Biochemist: The target is a MarR family transcriptional regulator.

Target sequence: MAKKLVQDGSCPVATTISLLNSQWKILIMRELLLHPSERYSELQHSVAGISQKMLTQSLHEMTADGIVQRQVFPEVPPHVEYRLTELGQSMDPILKAMHNWGNQYLASHPEKRRTNKQPENDFAQKRP

Starting minibinder sequence: ETLEEAVRELAGDDPVEQADYRLYYLMDAYESTEDPERRREILEKTREQDEYLRRQGYPSFFS

Structural biologist: Every structure and outcome here is a computed prediction, and none is a measurement.

Biochemist: The first trial changes the binder's tyrosine 25 to phenylalanine. What does that tyrosine touch, and what happens?

Structural biologist: Tyr25 is in helix 2, but the starting design cannot be placed reliably on the target, so its partners are unknown. The edit is predicted to be tolerated, with no clear gain. Phenylalanine keeps the ring and drops the hydroxyl, which suggests the hydroxyl adds little. The starting design remains the current lead.

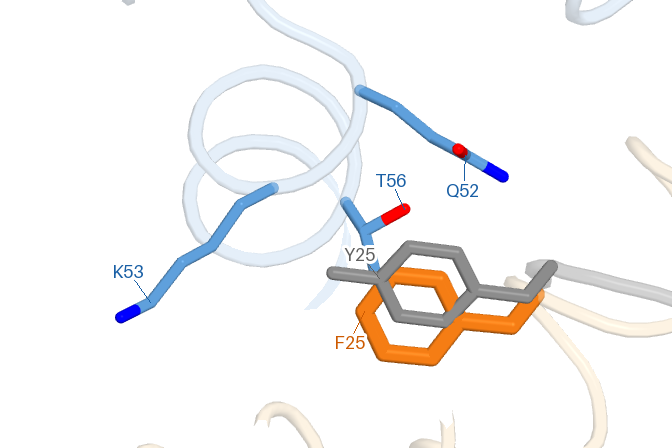
Tyrosine 25 to phenylalanine, with the old side chain in gray, the new one in orange, and target Gln52, Lys53 and Thr56 in blue. These views use one predicted model apiece and draw its polar contacts as dashes; the text counts only contacts that most of the models share.

Biochemist: What about glutamate 9 to leucine, in helix 1?

Structural biologist: The modelled interaction gets weaker, so Glu9 stays. Leucine replaces a negative charge with a hydrocarbon, perhaps removing an attraction to a positive group on the target. With neither design convincingly docked, that is only an inference.

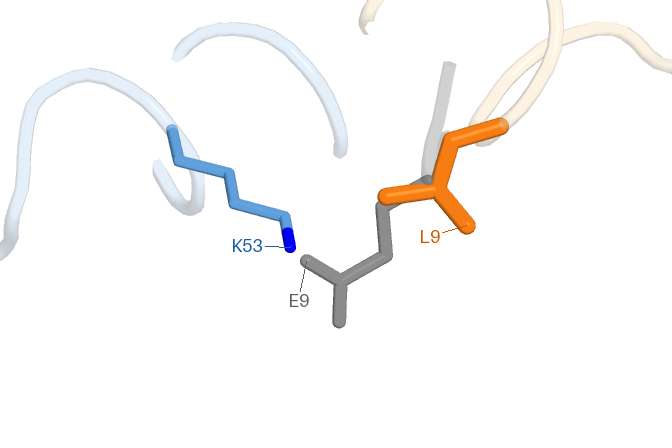
Glutamate 9 to leucine, shown with target Lys53.

Biochemist: Back in helix 2, how does tyrosine 25 to isoleucine fare?

Structural biologist: It is expected to hurt and is dropped. There are no dependable contacts to explain why. Since phenylalanine is tolerated, though, this position may prefer a flat aromatic ring to a shorter side chain that branches close to the backbone.

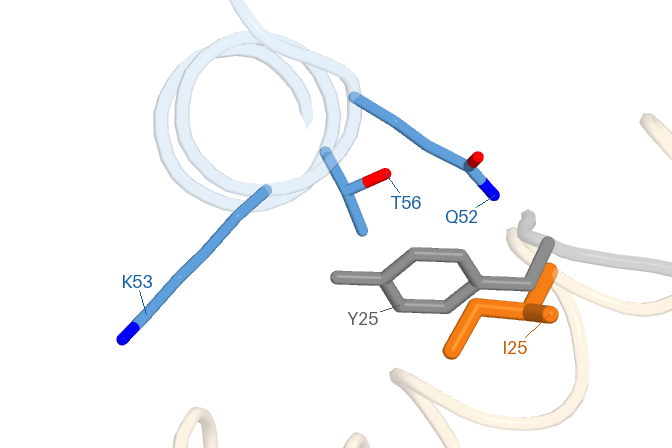
Tyrosine 25 to isoleucine, with target Gln52, Lys53 and Thr56.

Biochemist: And phenylalanine 61 to arginine, in the binder's C-terminal loop?

Structural biologist: The modelled interaction is about the same, and the current lead keeps Phe61. Exchanging a nonpolar ring for a flexible, positive side chain is a big chemical change, so the phenylalanine may be contributing little, although the binder's placement is still uncertain.

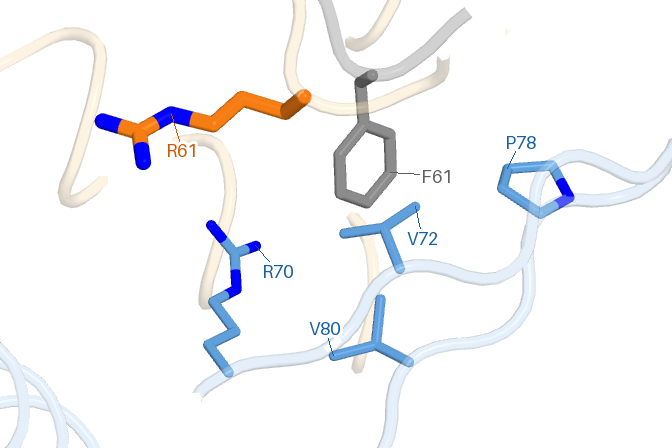
Phenylalanine 61 to arginine, with target Arg70, Val72, Pro78 and Val80.

Biochemist: What does tyrosine 24 to leucine do in helix 2?

Structural biologist: That variant is predicted to bind more weakly and is set aside. Leucine is hydrophobic, but it lacks tyrosine's reach, ring and hydrogen-bonding hydroxyl. A greasy side chain alone seems insufficient here.

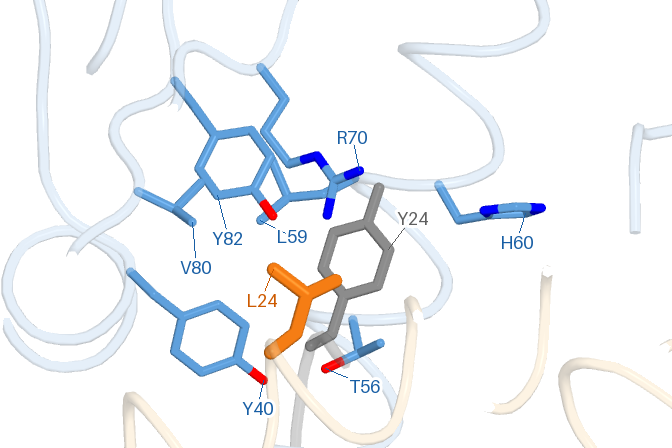
Tyrosine 24 to leucine, among target residues including Thr56, Leu59, His60, Arg70 and Tyr82.

Biochemist: How about tyrosine 25 to glutamate?

Structural biologist: The edit is predicted to be damaging, so Tyr25 stays. Glutamate brings a negative charge, but uncharged isoleucine also weakens the modelled interaction. Loss of the ring is the simplest reading that fits both of them as well as the tolerated phenylalanine.

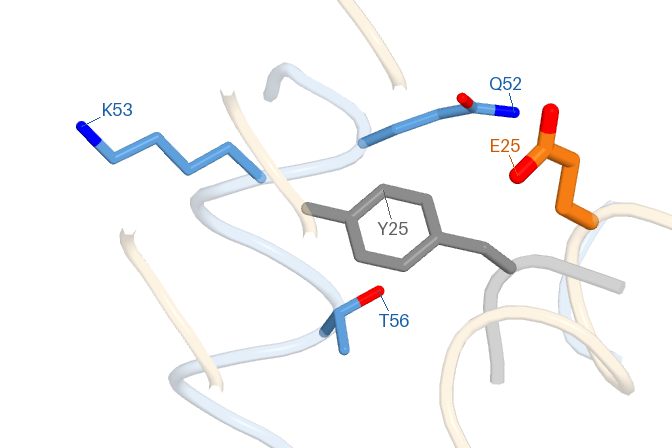
Tyrosine 25 to glutamate, alongside target Gln52, Lys53 and Thr56.

Biochemist: Returning to the terminal loop, what comes of phenylalanine 61 to leucine?

Structural biologist: Predicted binding hardly moves, and the edit is not carried forward. The binder still has no well-defined seat on the target. Leucine and arginine both stand in for Phe61, which suggests that none of the three offers a particular advantage.

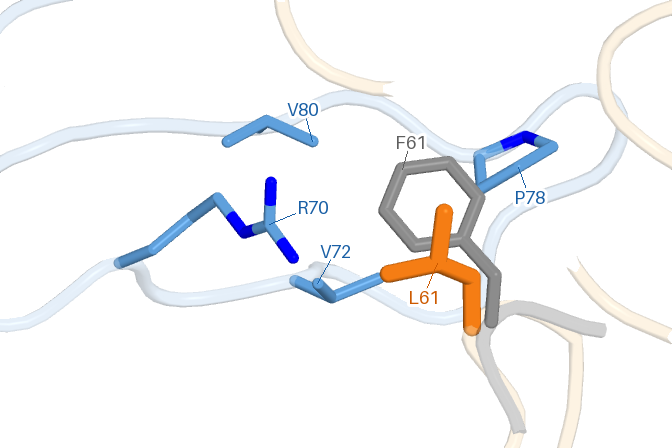
Phenylalanine 61 to leucine, with target Arg70, Val72, Pro78 and Val80.

Biochemist: What happens with tyrosine 24 to glutamine?

Structural biologist: The modelled interaction gets weaker, and Tyr24 is retained. Glutamine can form hydrogen bonds but offers no broad ring for packing. With a polar and a nonpolar replacement both falling short, the position may need tyrosine's ring, possibly together with its hydroxyl.

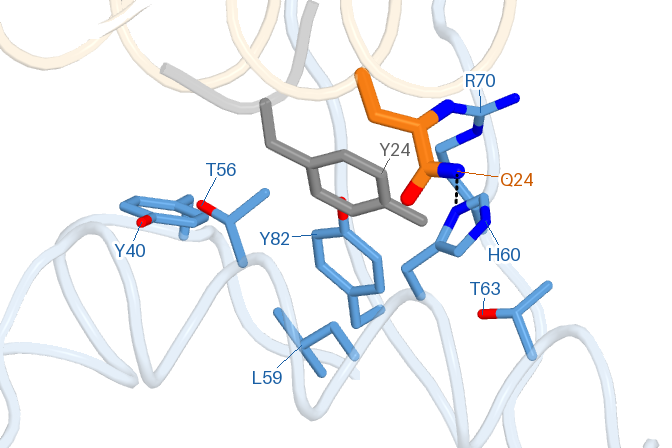
Tyrosine 24 to glutamine, among target residues including Thr56, Leu59, His60, Arg70 and Tyr82.

Biochemist: And serine 63 to proline, at the binder's C-terminus?

Structural biologist: It is predicted to be tolerated, without displacing the current lead. Proline removes a hydroxyl and restricts the backbone, and plausibly neither matters much at the very end of a chain.

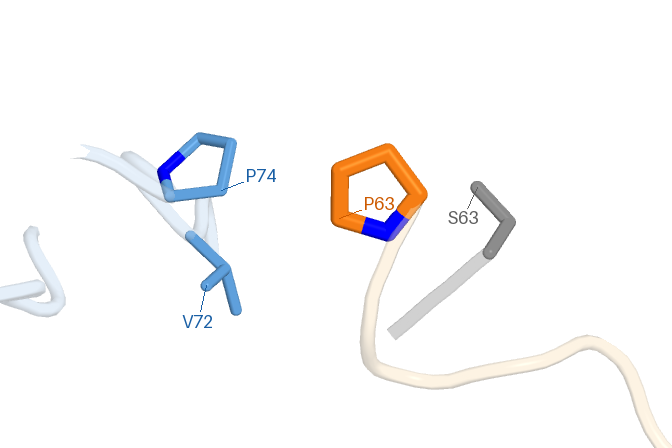
Serine 63 to proline, with the old binder laid onto the new pose and target Val72 and Pro74 drawn.

Biochemist: In helix 1, what is the effect of leucine 10 to arginine?

Structural biologist: That is expected to hurt, so Leu10 stays. A charged group could disturb nonpolar packing, either within the binder or against the target. The docking is too uncertain to tell which.

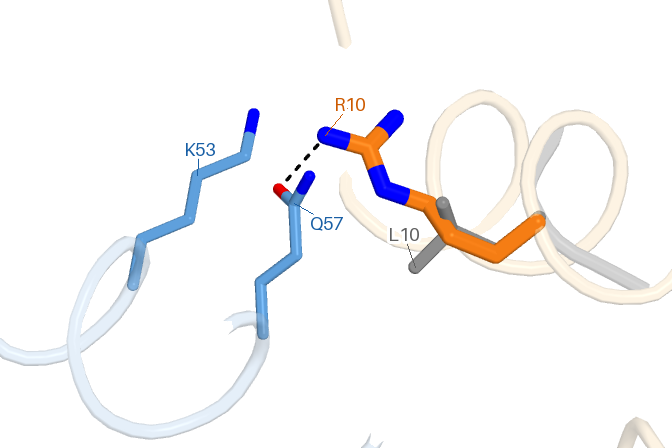
Leucine 10 to arginine, with the old binder overlaid on the new pose and target Lys53 and Gln57 drawn.

Biochemist: How does tyrosine 21 to tryptophan turn out, in helix 2?

Structural biologist: The design is predicted to bind more weakly, and the edit is discarded. Tryptophan is still aromatic, but it is wider and has no hydroxyl. Crowding or a lost polar interaction could be responsible, though no trustworthy contacts establish either.

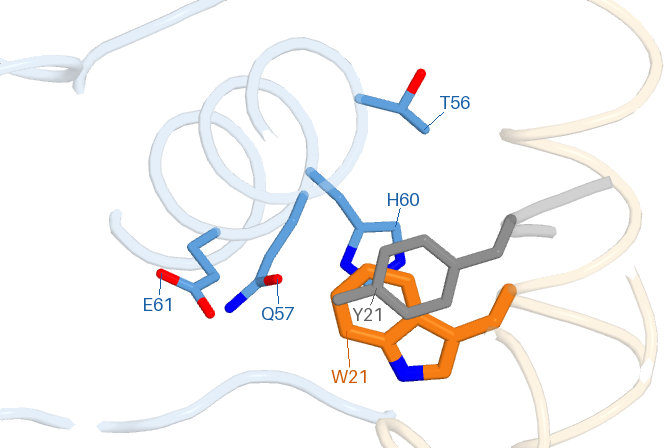
Tyrosine 21 to tryptophan, with target Thr56, Gln57, His60 and Glu61.

Biochemist: What about phenylalanine 62 to arginine, in the terminal loop?

Structural biologist: This edit is predicted to be damaging, and Phe62 is kept. The same exchange is tolerated one residue earlier, so Phe62 may have a nonpolar packing role that Phe61 lacks.

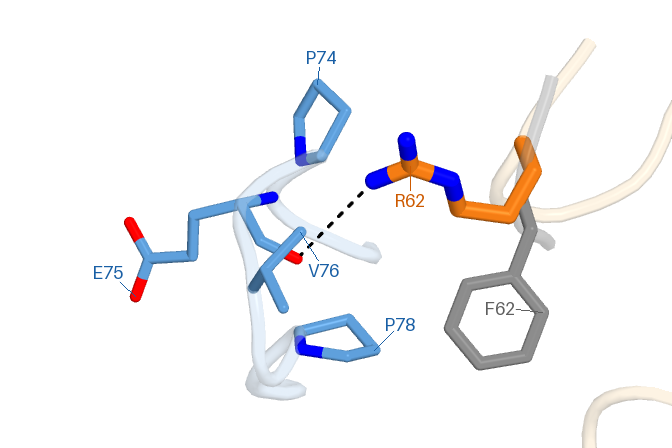
Phenylalanine 62 to arginine, with target Pro74, Glu75, Val76 and Pro78.

Biochemist: And phenylalanine 61 to tryptophan?

Structural biologist: Phe61 has no partners that can be assigned with confidence. With tryptophan, the modelled interaction gets much stronger, and this design becomes the current lead. The binder now takes a well-defined position, with Trp61 lying against target Arg70 and Val80, both in strands. The large indole can probably cover the valine and the arginine's long side chain together, in a way that phenylalanine, leucine and arginine cannot.

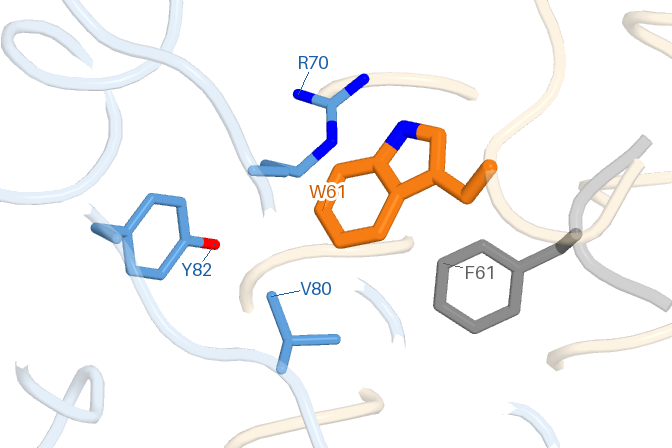
Phenylalanine 61 to tryptophan, with the old binder laid onto the new pose and target Arg70, Val80 and Tyr82 drawn.

Biochemist: With Trp61 in place, what does tyrosine 30 to arginine do?

Structural biologist: Tyr30, in helix 2, rests against Pro77 in a target loop. The edit leaves predicted binding about level and is not adopted. Arg30 still meets Pro77 and adds a hydrogen bond to the backbone of target Pro78, while binder Trp61 loses its contact with target Val80. The gain and the loss may cancel.

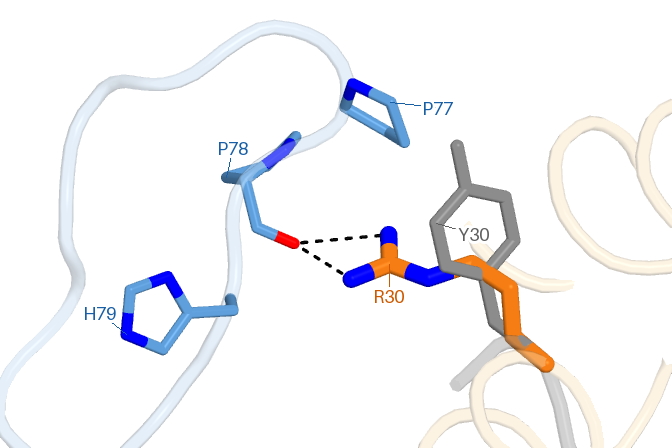
Tyrosine 30 to arginine, with target Pro77, Pro78 and His79.

Biochemist: How does aspartate 20 to serine fare?

Structural biologist: Asp20, also in helix 2, sits against His60 on a target helix and forms a hydrogen bond with it. The modelled interaction gets weaker with the edit, so Asp20 stays. Ser20 only grazes the histidine, and the hydrogen bond is gone. Serine's hydroxyl probably cannot replace the reach and charge of the carboxylate.

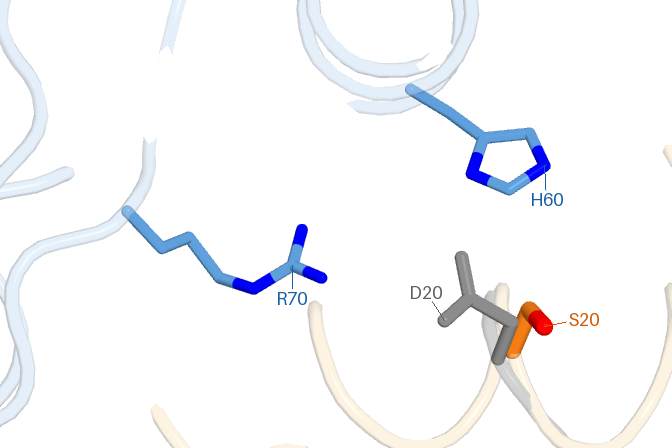
Aspartate 20 to serine, with target His60 and Arg70.

Biochemist: What comes of tyrosine 30 to isoleucine?

Structural biologist: In the current lead, Tyr30 leans on target Pro77. The variant is predicted to bind more tightly and takes over as the current lead. Ile30 keeps the proline contact, while binder Met27 gains contacts with target Pro78 and His79, and binder Glu31 also meets His79. A compact hydrophobic side chain may let helix 2 settle closer to this loop than the longer tyrosine or arginine allows, so the benefit seems to come through its neighbours.

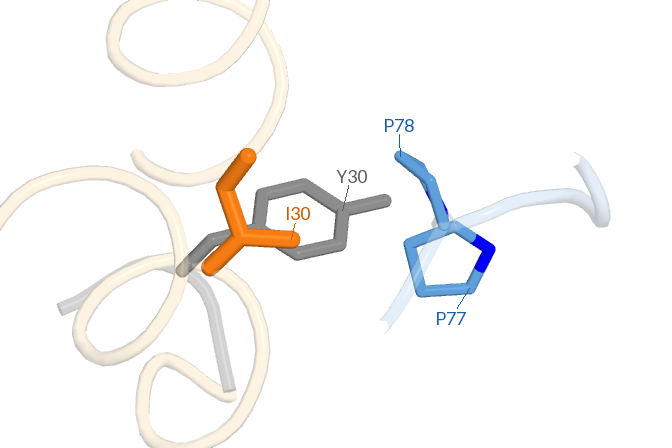
Tyrosine 30 to isoleucine, with target Pro77 and Pro78.

Biochemist: On the design carrying Ile30 and Trp61, what does tyrosine 25 to phenylalanine do?

Structural biologist: Here Tyr25 lies against target Gln52 and Thr56. The edit is predicted to be tolerated, with no real gain, so the current lead stands. Phe25 keeps both contacts and adds target Lys53. That lysine also gains packing with binder Ala6 and loses it with binder Glu1. As before, the ring appears to matter more than the hydroxyl.

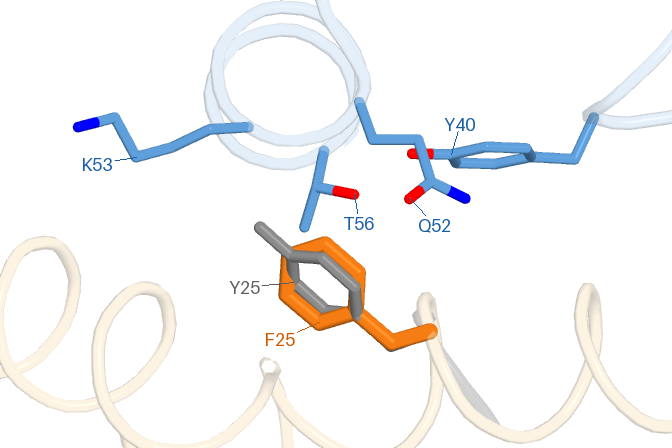
Tyrosine 25 to phenylalanine, with target Tyr40, Gln52, Lys53 and Thr56.

Biochemist: Which design comes out best overall?

Structural biologist: The one combining phenylalanine 61 to tryptophan with tyrosine 30 to isoleucine. It is predicted to bind far more tightly than the starting design, and its interface is modelled with confidence.

Final sequence: ETLEEAVRELAGDDPVEQADYRLYYLMDAIESTEDPERRREILEKTREQDEYLRRQGYPSWFS

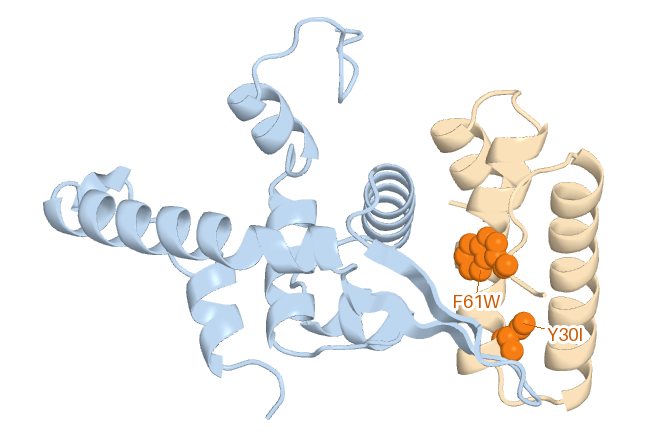
The whole final complex, with the target in pale blue, the binder in pale orange, and the changed side chains, Ile30 and Trp61, as orange spheres.

Biochemist: So what does this target want from a binder?

Structural biologist: The predictions favor tryptophan at binder position 61, where in the final model it covers target Arg70, Val72 and Val80. Beside it, Phe62 supplies a nonpolar ring against target Val72 and Pro78. At position 30 they favor compact, hydrophobic isoleucine against target Pro77, with binder Met27, Arg39 and Leu43 also lining that loop.

Along the target helix, they favor aromatic rings from binder helix 2. Tyr24 contacts target Thr56, Leu59 and His60, reaches Tyr82 on a strand, and hydrogen-bonds to Arg70, a double role that may explain why neither replacement matches it. Binder Tyr21 meets target Thr56 and His60, and position 25 takes either tyrosine or phenylalanine. From helix 1, Leu10 adds packing against target Lys53 and Gln57.

Acidic binder residues complement the target's basic ones. Asp20 hydrogen-bonds to target His60 and forms a salt bridge with Arg70, while binder Glu9 pairs with target Lys53. Binder Glu1 and Glu31 form salt bridges with target Lys53 and Arg39 respectively, though no trial tests them.

The predictions argue against losing the ring at binder position 24 or 25, enlarging Tyr21 to tryptophan, putting arginine at 10 or 62, and removing the carboxylate at 9 or 20. They favor keeping those aromatic, nonpolar and acidic side chains, with tryptophan on the target's strands and isoleucine at its proline loop.